The binder covered a largely helical surface, bordered by strand and loop segments, on a putative pre-16S rRNA nuclease from Candidatus Aminicenantes bacterium. All structures and binding effects described here were predicted by computation, and none was measured.

Target sequence: MDQPRLRKISEEKKVFSSKPLTRILAIDYGEKWIGLAVSDPLQLTAQPLGTHLLGTEEENRLFFADLLKKYEVSLIVIGWPLKMNGQPGNQANLVEKFAQWLKNNFGLPVVLWDERLTTRQAQALLQEQKIKAIKGKKIEHTLVAVLLLEAFLERKKLDESAP

Starting design, a 64-residue minibinder: NEEMDAVIDLFESVYEANGGRVTRTARAIFRFLKFAFPDKKDDLIVYFKENYGIDPSDDDDDFQ

This is the structural model for those sequences.
Amino acid sequence: MDQPRLRKISEEKKVFSSKPLTRILAIDYGEKWIGLAVSDPLQLTAQPLGTHLLGTEEENRLFFADLLKKYEVSLIVIGWPLKMNGQPGNQANLVEKFAQWLKNNFGLPVVLWDERLTTRQAQALLQEQKIKAIKGKKIEHTLVAVLLLEAFLERKKLDESAP
Amino acid sequence: NEEMDAVIDLFESVYEANGGRVTRTARAIFRFLKFAFPDKKDDLIVYFKENYGIDPSDDDDDFQ
Repeated sequence: MDQPRLRKISEEKKVFSSKPLTRILAIDYGEKWIGLAVSDPLQLTAQPLGTHLLGTEEENRLFFADLLKKYEVSLIVIGWPLKMNGQPGNQANLVEKFAQWLKNNFGLPVVLWDERLTTRQAQALLQEQKIKAIKGKKIEHTLVAVLLLEAFLERKKLDESAP
Repeated sequence: NEEMDAVIDLFESVYEANGGRVTRTARAIFRFLKFAFPDKKDDLIVYFKENYGIDPSDDDDDFQ
């Protein structure tokens, strides 16, 4: 008895309805301010969350504990500002320490997103002189976090559909 | 507002760089504008609908 070739594709909408509903948190790390963005539960779009002023370790721990619970975050992405030669500078090293602190305190996976892997549009936004008017301001950190998350979500989508 | 205008210019730069299309990146910048300048939200909605055809309900109703 020949087994029929299975060519039927399951309905994507039905498959997607069983998908876990968790969000991805993106962080633009600065020494004073961090920018925050979160995905929707289906991990399709980036939503701004605002900027947080870093405080003591205890204040930051309480802040993230509440934030990660409130949005049911399952993955954290942090921008990784490598130098042009691919080596970490001072800021990239601070990001690495902060990422490790998040892992240690909350047990969530943390991805260091190499900003050189950002899409052409997101890279243009991060390096374009047009955002210099907001450079160093609180709203810049939120915008960068949104763009970082959009770039991560776009790459994730492409990786899932690539052969 | 100088900050808002800079971010609008950023949106337009992305829009033009992509052949006059509202990409996911451009739409994310619009969501940021509404978030960052809530006192201008209604004006931003009208402006972006009139100039770029963006329907704000597509961003808010799906996942909020």

Each round introduced binder substitutions into the working design, the best up to that point and initially the starting design, and was compared with it. Target residues are identified as such, and all others belong to the binder.

In round 1, the R24W/I29M/D59Y variant was predicted to be a much weaker binder. R24, in helix 2, had formed a salt bridge with target E150 and a hydrogen bond to the backbone of target L44, and the uncharged tryptophan kept neither. M29 only grazed target L125, against which isoleucine had packed, while position 59 stayed off the interface.

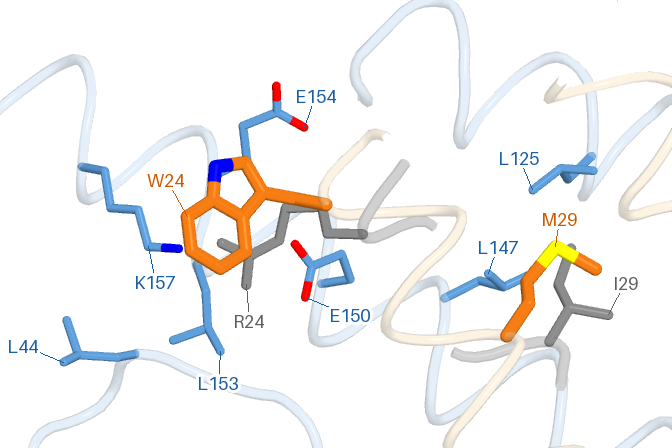
R24W and I29M near target L44, L125 and E150, with old side chains in gray, new ones in orange and target residues in blue. Only one of the repeated predictions is pictured each time, with dashes for its possible hydrogen bonds; the text goes by what most predictions agree on, which may be fewer bonds.

In round 2, V7F/N18T/F63H was expected to lose affinity. F7, in helix 1, made fuller contact with target I134, I139 and L143, but nearby E3 lost its salt bridge with target K137. T18 gave up the hydrogen bond to target Q121, and H63 left target D40 and P41. The added hydrophobic contact apparently did not offset these losses.

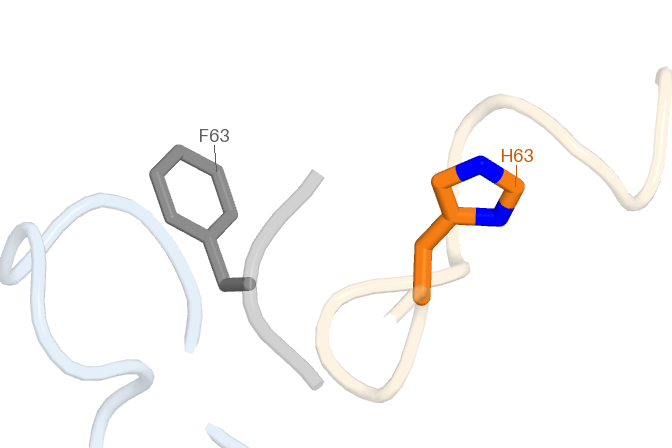
F63H, with the old binder overlaid on the new pose and no target residue near enough to draw.

In round 3, A28R/F32L/F35W sharply decreased the predicted affinity. The variant could not be placed reliably on the target. All three sites lay on helix 2, where A28 had rested against target E150, F32 against target I139, T142 and L143, and F35 against target P48, L49, G50 and T142. Resizing them together probably spoiled a close fit.

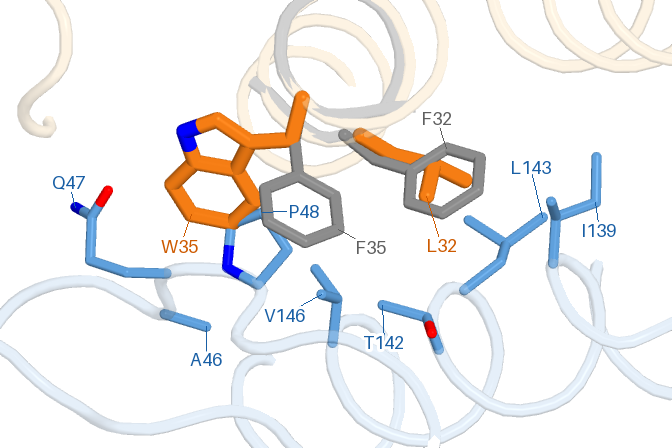
F35W and F32L overlaid on the earlier pose, near target P48, I139, T142 and L143.

In round 4, the sequence containing R24I/R31V bound far more loosely in the model. Both arginines had paired with target E150, and they had donated hydrogen bonds to the backbone of target L44 and A46, respectively. The branched hydrocarbons could do neither, and the contact between V31 and target P48 seemed poor compensation.

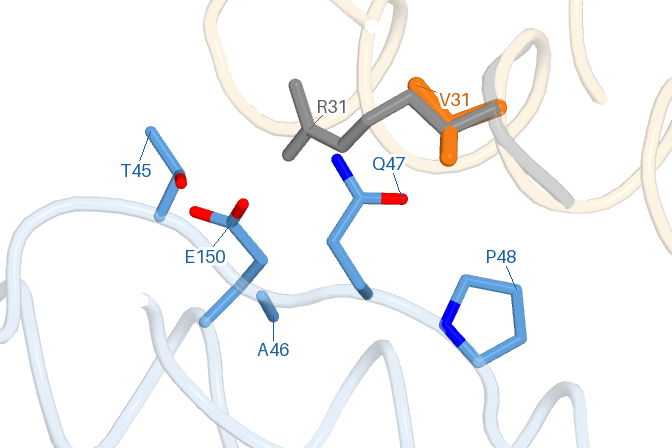
R31V near target T45, A46, P48 and E150.

In round 5, T25R/I29A severely undermined the modelled interaction. R25 gained a hydrogen bond to target Q121 and a salt bridge with target E154, but A29 no longer reached target L125. The binder shifted, and E3 lost target K137 and I139. The new polar bonds may have come at the expense of the overall fit.

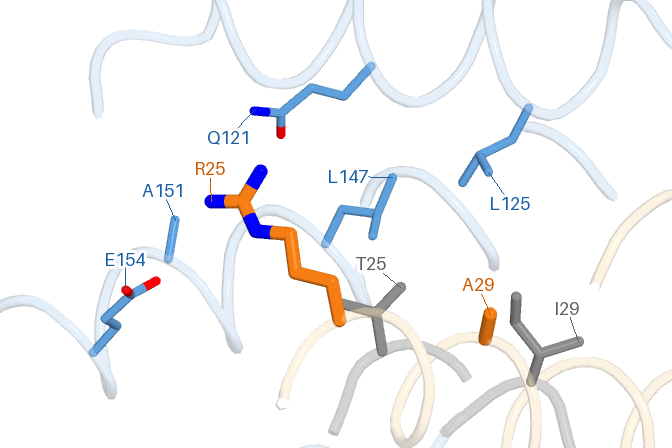
T25R and I29A near target Q121, L125 and E154.

In round 6, the T23E/F35M/D59E variant was a weaker binder by prediction. M35 retained target P48, G50 and T142 but lost target L49, suggesting that a flexible chain covered this strand less well than a flat ring. R31 moved from target T45 to P48, and neither new glutamate found a stable partner.

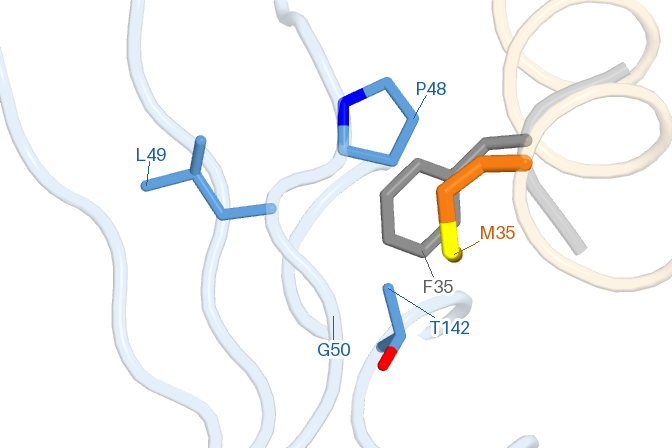
F35M near target P48, L49, G50 and T142.

In round 7, R31K/F32M/Q64D was computed to lose affinity. K31 kept the hydrogen bond to the backbone of target A46 but lost target T45 and the salt bridge with target E150. M32 touched the same residues as phenylalanine, though perhaps less snugly, and position 64 remained free. E3 also traded its contacts with target I134 and K137 for a bond to the backbone of target G136.

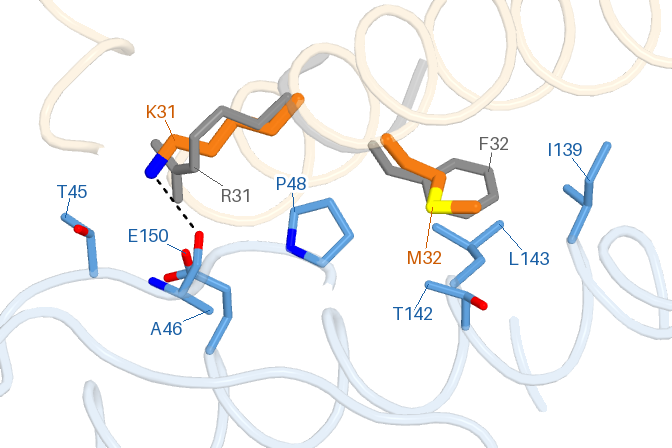
F32M and R31K near target A46, I139, L143 and E150.

In round 8, N18D/F63Y did not appreciably alter the predicted affinity, and it was not adopted. D18 lost the hydrogen bond to target Q121, while Y63, in the terminal loop, kept target D40 but not P41. Both lost contacts therefore appeared dispensable.

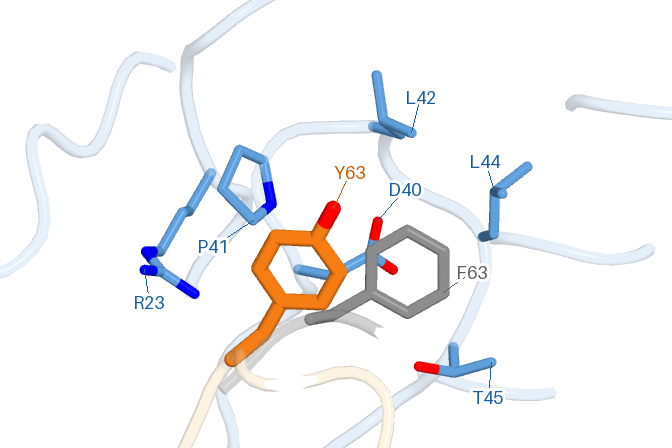
F63Y near target D40 and P41.

In round 9, the sequence containing I29L/F37A was predicted to bind more loosely. Leucine, which branches farther from the backbone than isoleucine, left target L125 and only brushed target L143 and L147. A37 removed a light loop contact with target I139, and F35 lost target T142. Hydrophobic packing seemed to have slackened around helix 2.

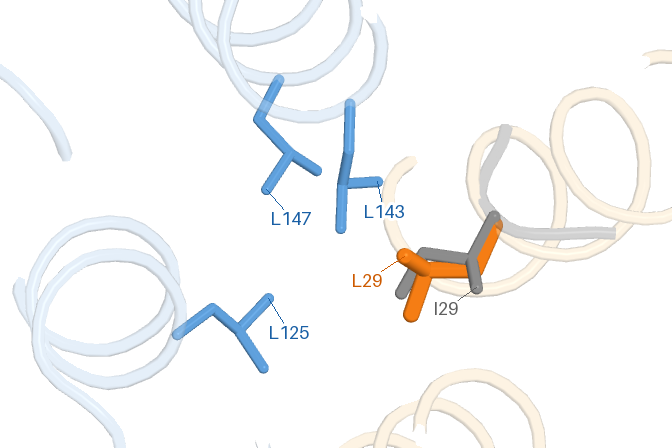
I29L near target L125, L143 and L147.

In round 10, V7L/E12K/A17L undermined the computed interaction. Within helix 1, L17 gained contact with target Q121, L7 touched its hydrophobic neighbours only lightly, and K12 had no partner. E3 packed less well at target K137 and I139, and F35 lost target T142, so the added bulk may have disturbed the seating of both helices.

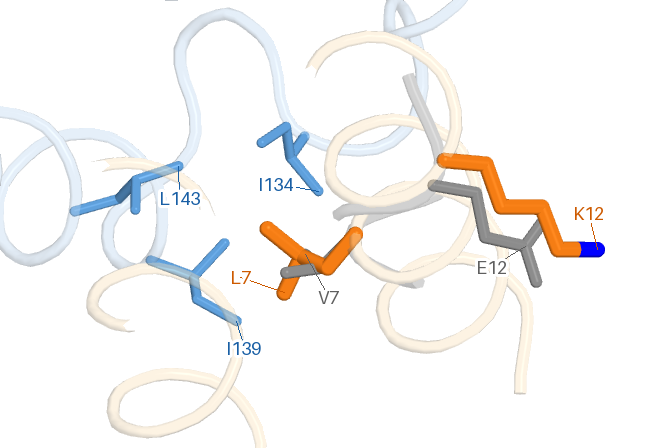
V7L and E12K, with target I134, I139 and L143.

In round 11, the S13F/D59H variant was essentially no different in predicted binding, and it was set aside. F13 gave helix 1 a new hydrophobic contact with target L125, and H59 grazed target T45. A6 gained target I131, but N18 lost its hydrogen bond and E3 its packing against target K137, so gains and losses may have cancelled.

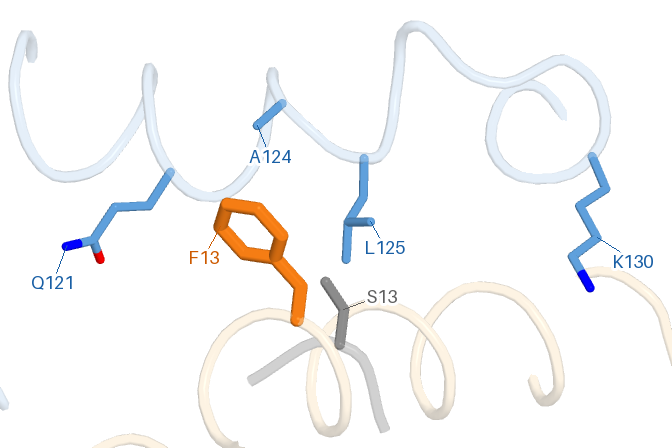
S13F near target Q121, A124, L125 and K130.

In round 12, R24S/D62L was predicted to gain affinity, and it became the working design. The short S24 formed hydrogen bonds with target E150 and E154, and the backbone of T25 also bonded to target E150. These replaced the salt bridges of R24 and R31, and a positive charge near target K157 was removed. Unlike tryptophan or isoleucine, serine offered a small polar group that plausibly let the start of helix 2 approach the glutamates. L62 made no lasting contact, although its effect was not tested separately.

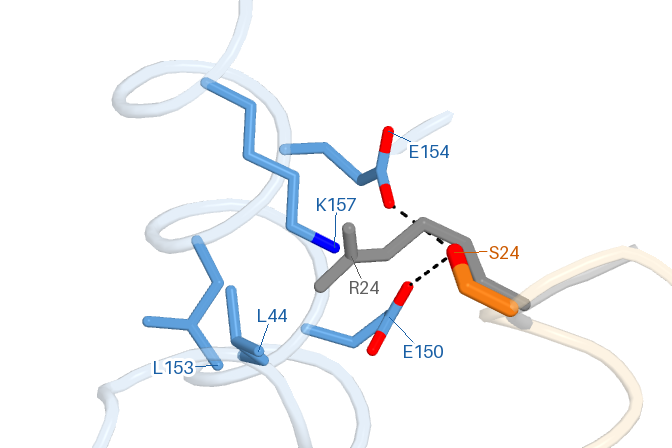
R24S near target L44, E150, E154 and K157.

In round 13, S13A/K49L/F63Q left the modelled affinity about the same and was not kept. A13 exchanged a hydrogen bond to target K130 for nonpolar contact with target L125. Q63 lost a backbone hydrogen bond to target R23, and position 49, in helix 3, stayed clear of the target. Neither bond seemed important.

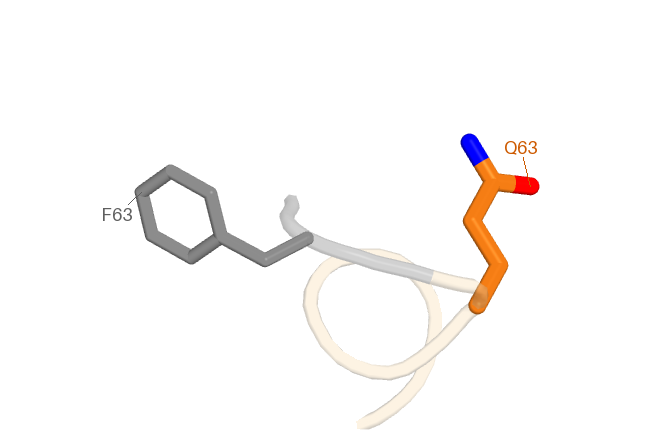
F63Q, with the old binder overlaid on the new pose and no target residue near enough to draw.

In round 14, the sequence containing E3D/E12R/D60H was predicted to bind more tightly, and it was carried forward. The shorter D3 gave up the salt bridge with target K137 and accepted hydrogen bonds from the backbone of target K135 and G136, while retaining target I134 and I139. A6 gained target A133, and L10 moved from target L125 and I131 to Q127 and K130. R12 and H60 made no stable contacts, so a better fit to this target loop was the likeliest explanation.

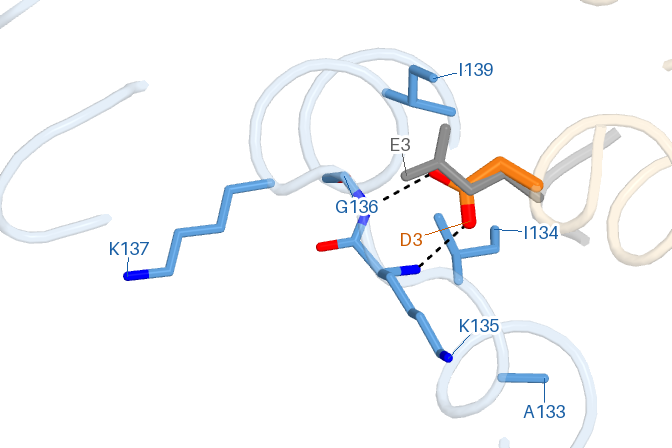
E3D near target I134, K135, G136, K137 and I139.

In round 15, S13A/I54S/F63Q left the predicted interaction largely undisturbed, and the working design was retained. A13 settled against target L126 and K130, which serine had only skimmed, while Q63 lost the contacts of phenylalanine with target T45 and Q47. Loop position 54 stayed off the interface. Both contacting sites again appeared tolerant.

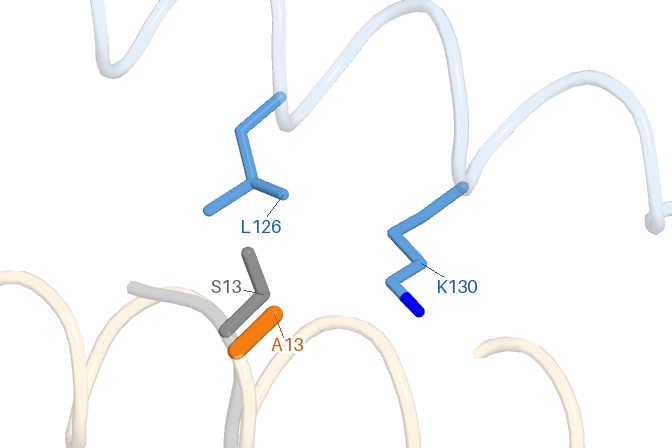
S13A near target L126 and K130.

In round 16, the D3V/F32Y/F35V variant was modelled as a far weaker binder. Valine at position 3 could not hydrogen-bond to the target loop, and V35 reached only target P48. Y32 kept its packing and added a bond to the backbone of target I139, but the binder shifted. The two valines offered the readiest explanation, although tyrosine could not be cleared.

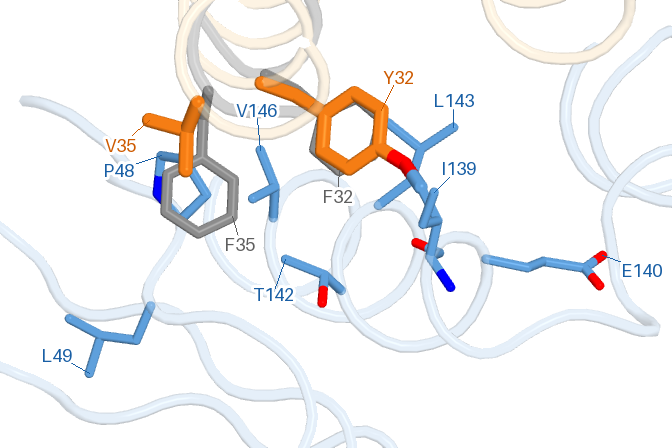
F32Y and F35V near target P48, L49, I139, T142 and L143.

In round 17, N18T/F32Q was expected to lose much of its affinity. No dependable binding mode emerged. N18 had made only marginal contact with target Q123, so the more probable cause was the polar glutamine at position 32, poorly suited to the hydrophobic surface of target I139 and L143.

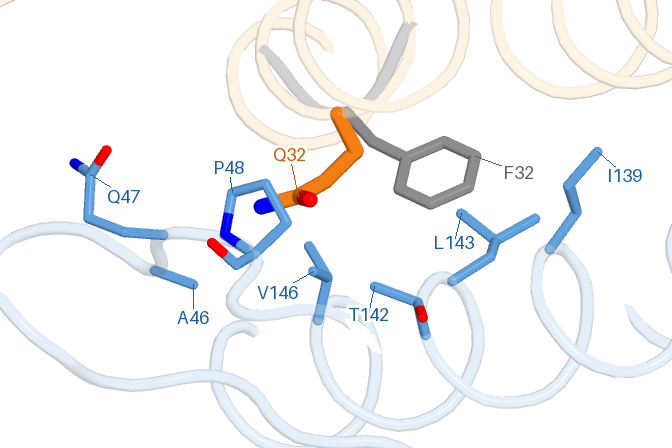
F32Q overlaid on the earlier pose, near target I139, T142 and L143.

In round 18, D55E/H60D made no clear difference to the computed affinity and was not adopted. Neither loop position 55 nor position 60, in helix 4, engaged the target before or after. Because H60D reversed an earlier substitution, the histidine had probably contributed little in round 14.

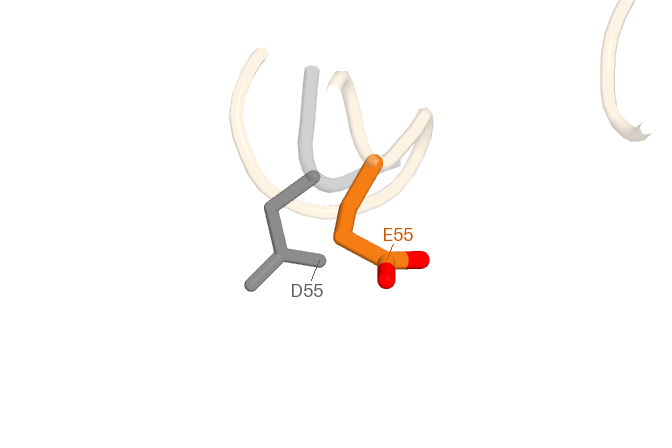
D55E, with no target residue near enough to draw.

In round 19, the sequence containing A17M/N18Q/S24F bound much more loosely in the prediction. F24 lost the hydrogen bond to target E150, and the binder shifted. M17 met target L125 in place of R120 and Q123, Q18 lay against target E150, and D3 lost its bonds to the target loop. Bulk at positions 17 and 24 may have prevented the earlier close approach.

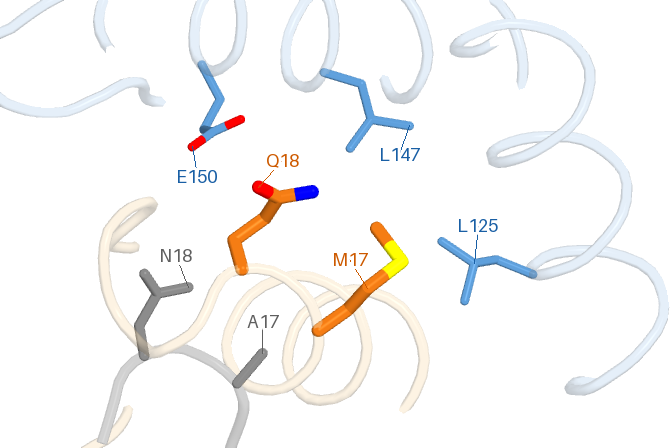
A17M and N18Q near target L125, L147 and E150, with the old binder overlaid on the new pose.

The best design overall came from round 14 and carried E3D/E12R/R24S/D60H/D62L. It was predicted to bind better than the starting design, with a confidently modelled interface.

Final design: NEDMDAVIDLFRSVYEANGGRVTSTARAIFRFLKFAFPDKKDDLIVYFKENYGIDPSDDHDLFQ

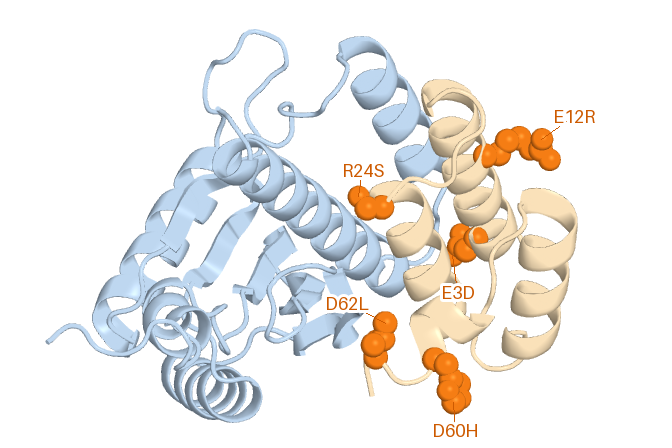
The final complex, with the target in pale blue, the binder in pale orange and side chains that differ from the start as orange spheres.

Taken together, the predictions favored an interface carried by helices 1 and 2, although substitutions were always combined and individual roles remained inferences. At its center were F32, on target I139, T142 and L143, and F35, on target P48 to G50 and T142. These were flanked by a small A28, by I29 against target L147 and by R31 against target T45. The favored polar anchors were short: aspartate at position 3 for the backbone of target K135 and G136, and serine at position 24, with the T25 backbone, for target E150. Along helix 1, the predictions favored keeping V7, L10, V14 and A17, whereas positions 13, 18 and 63 tolerated some variation. They disfavored variants that replaced either central phenylalanine, changed I29 or R31, enlarged positions 7, 17 or 25, or placed a hydrophobic side chain at positions 3 or 24.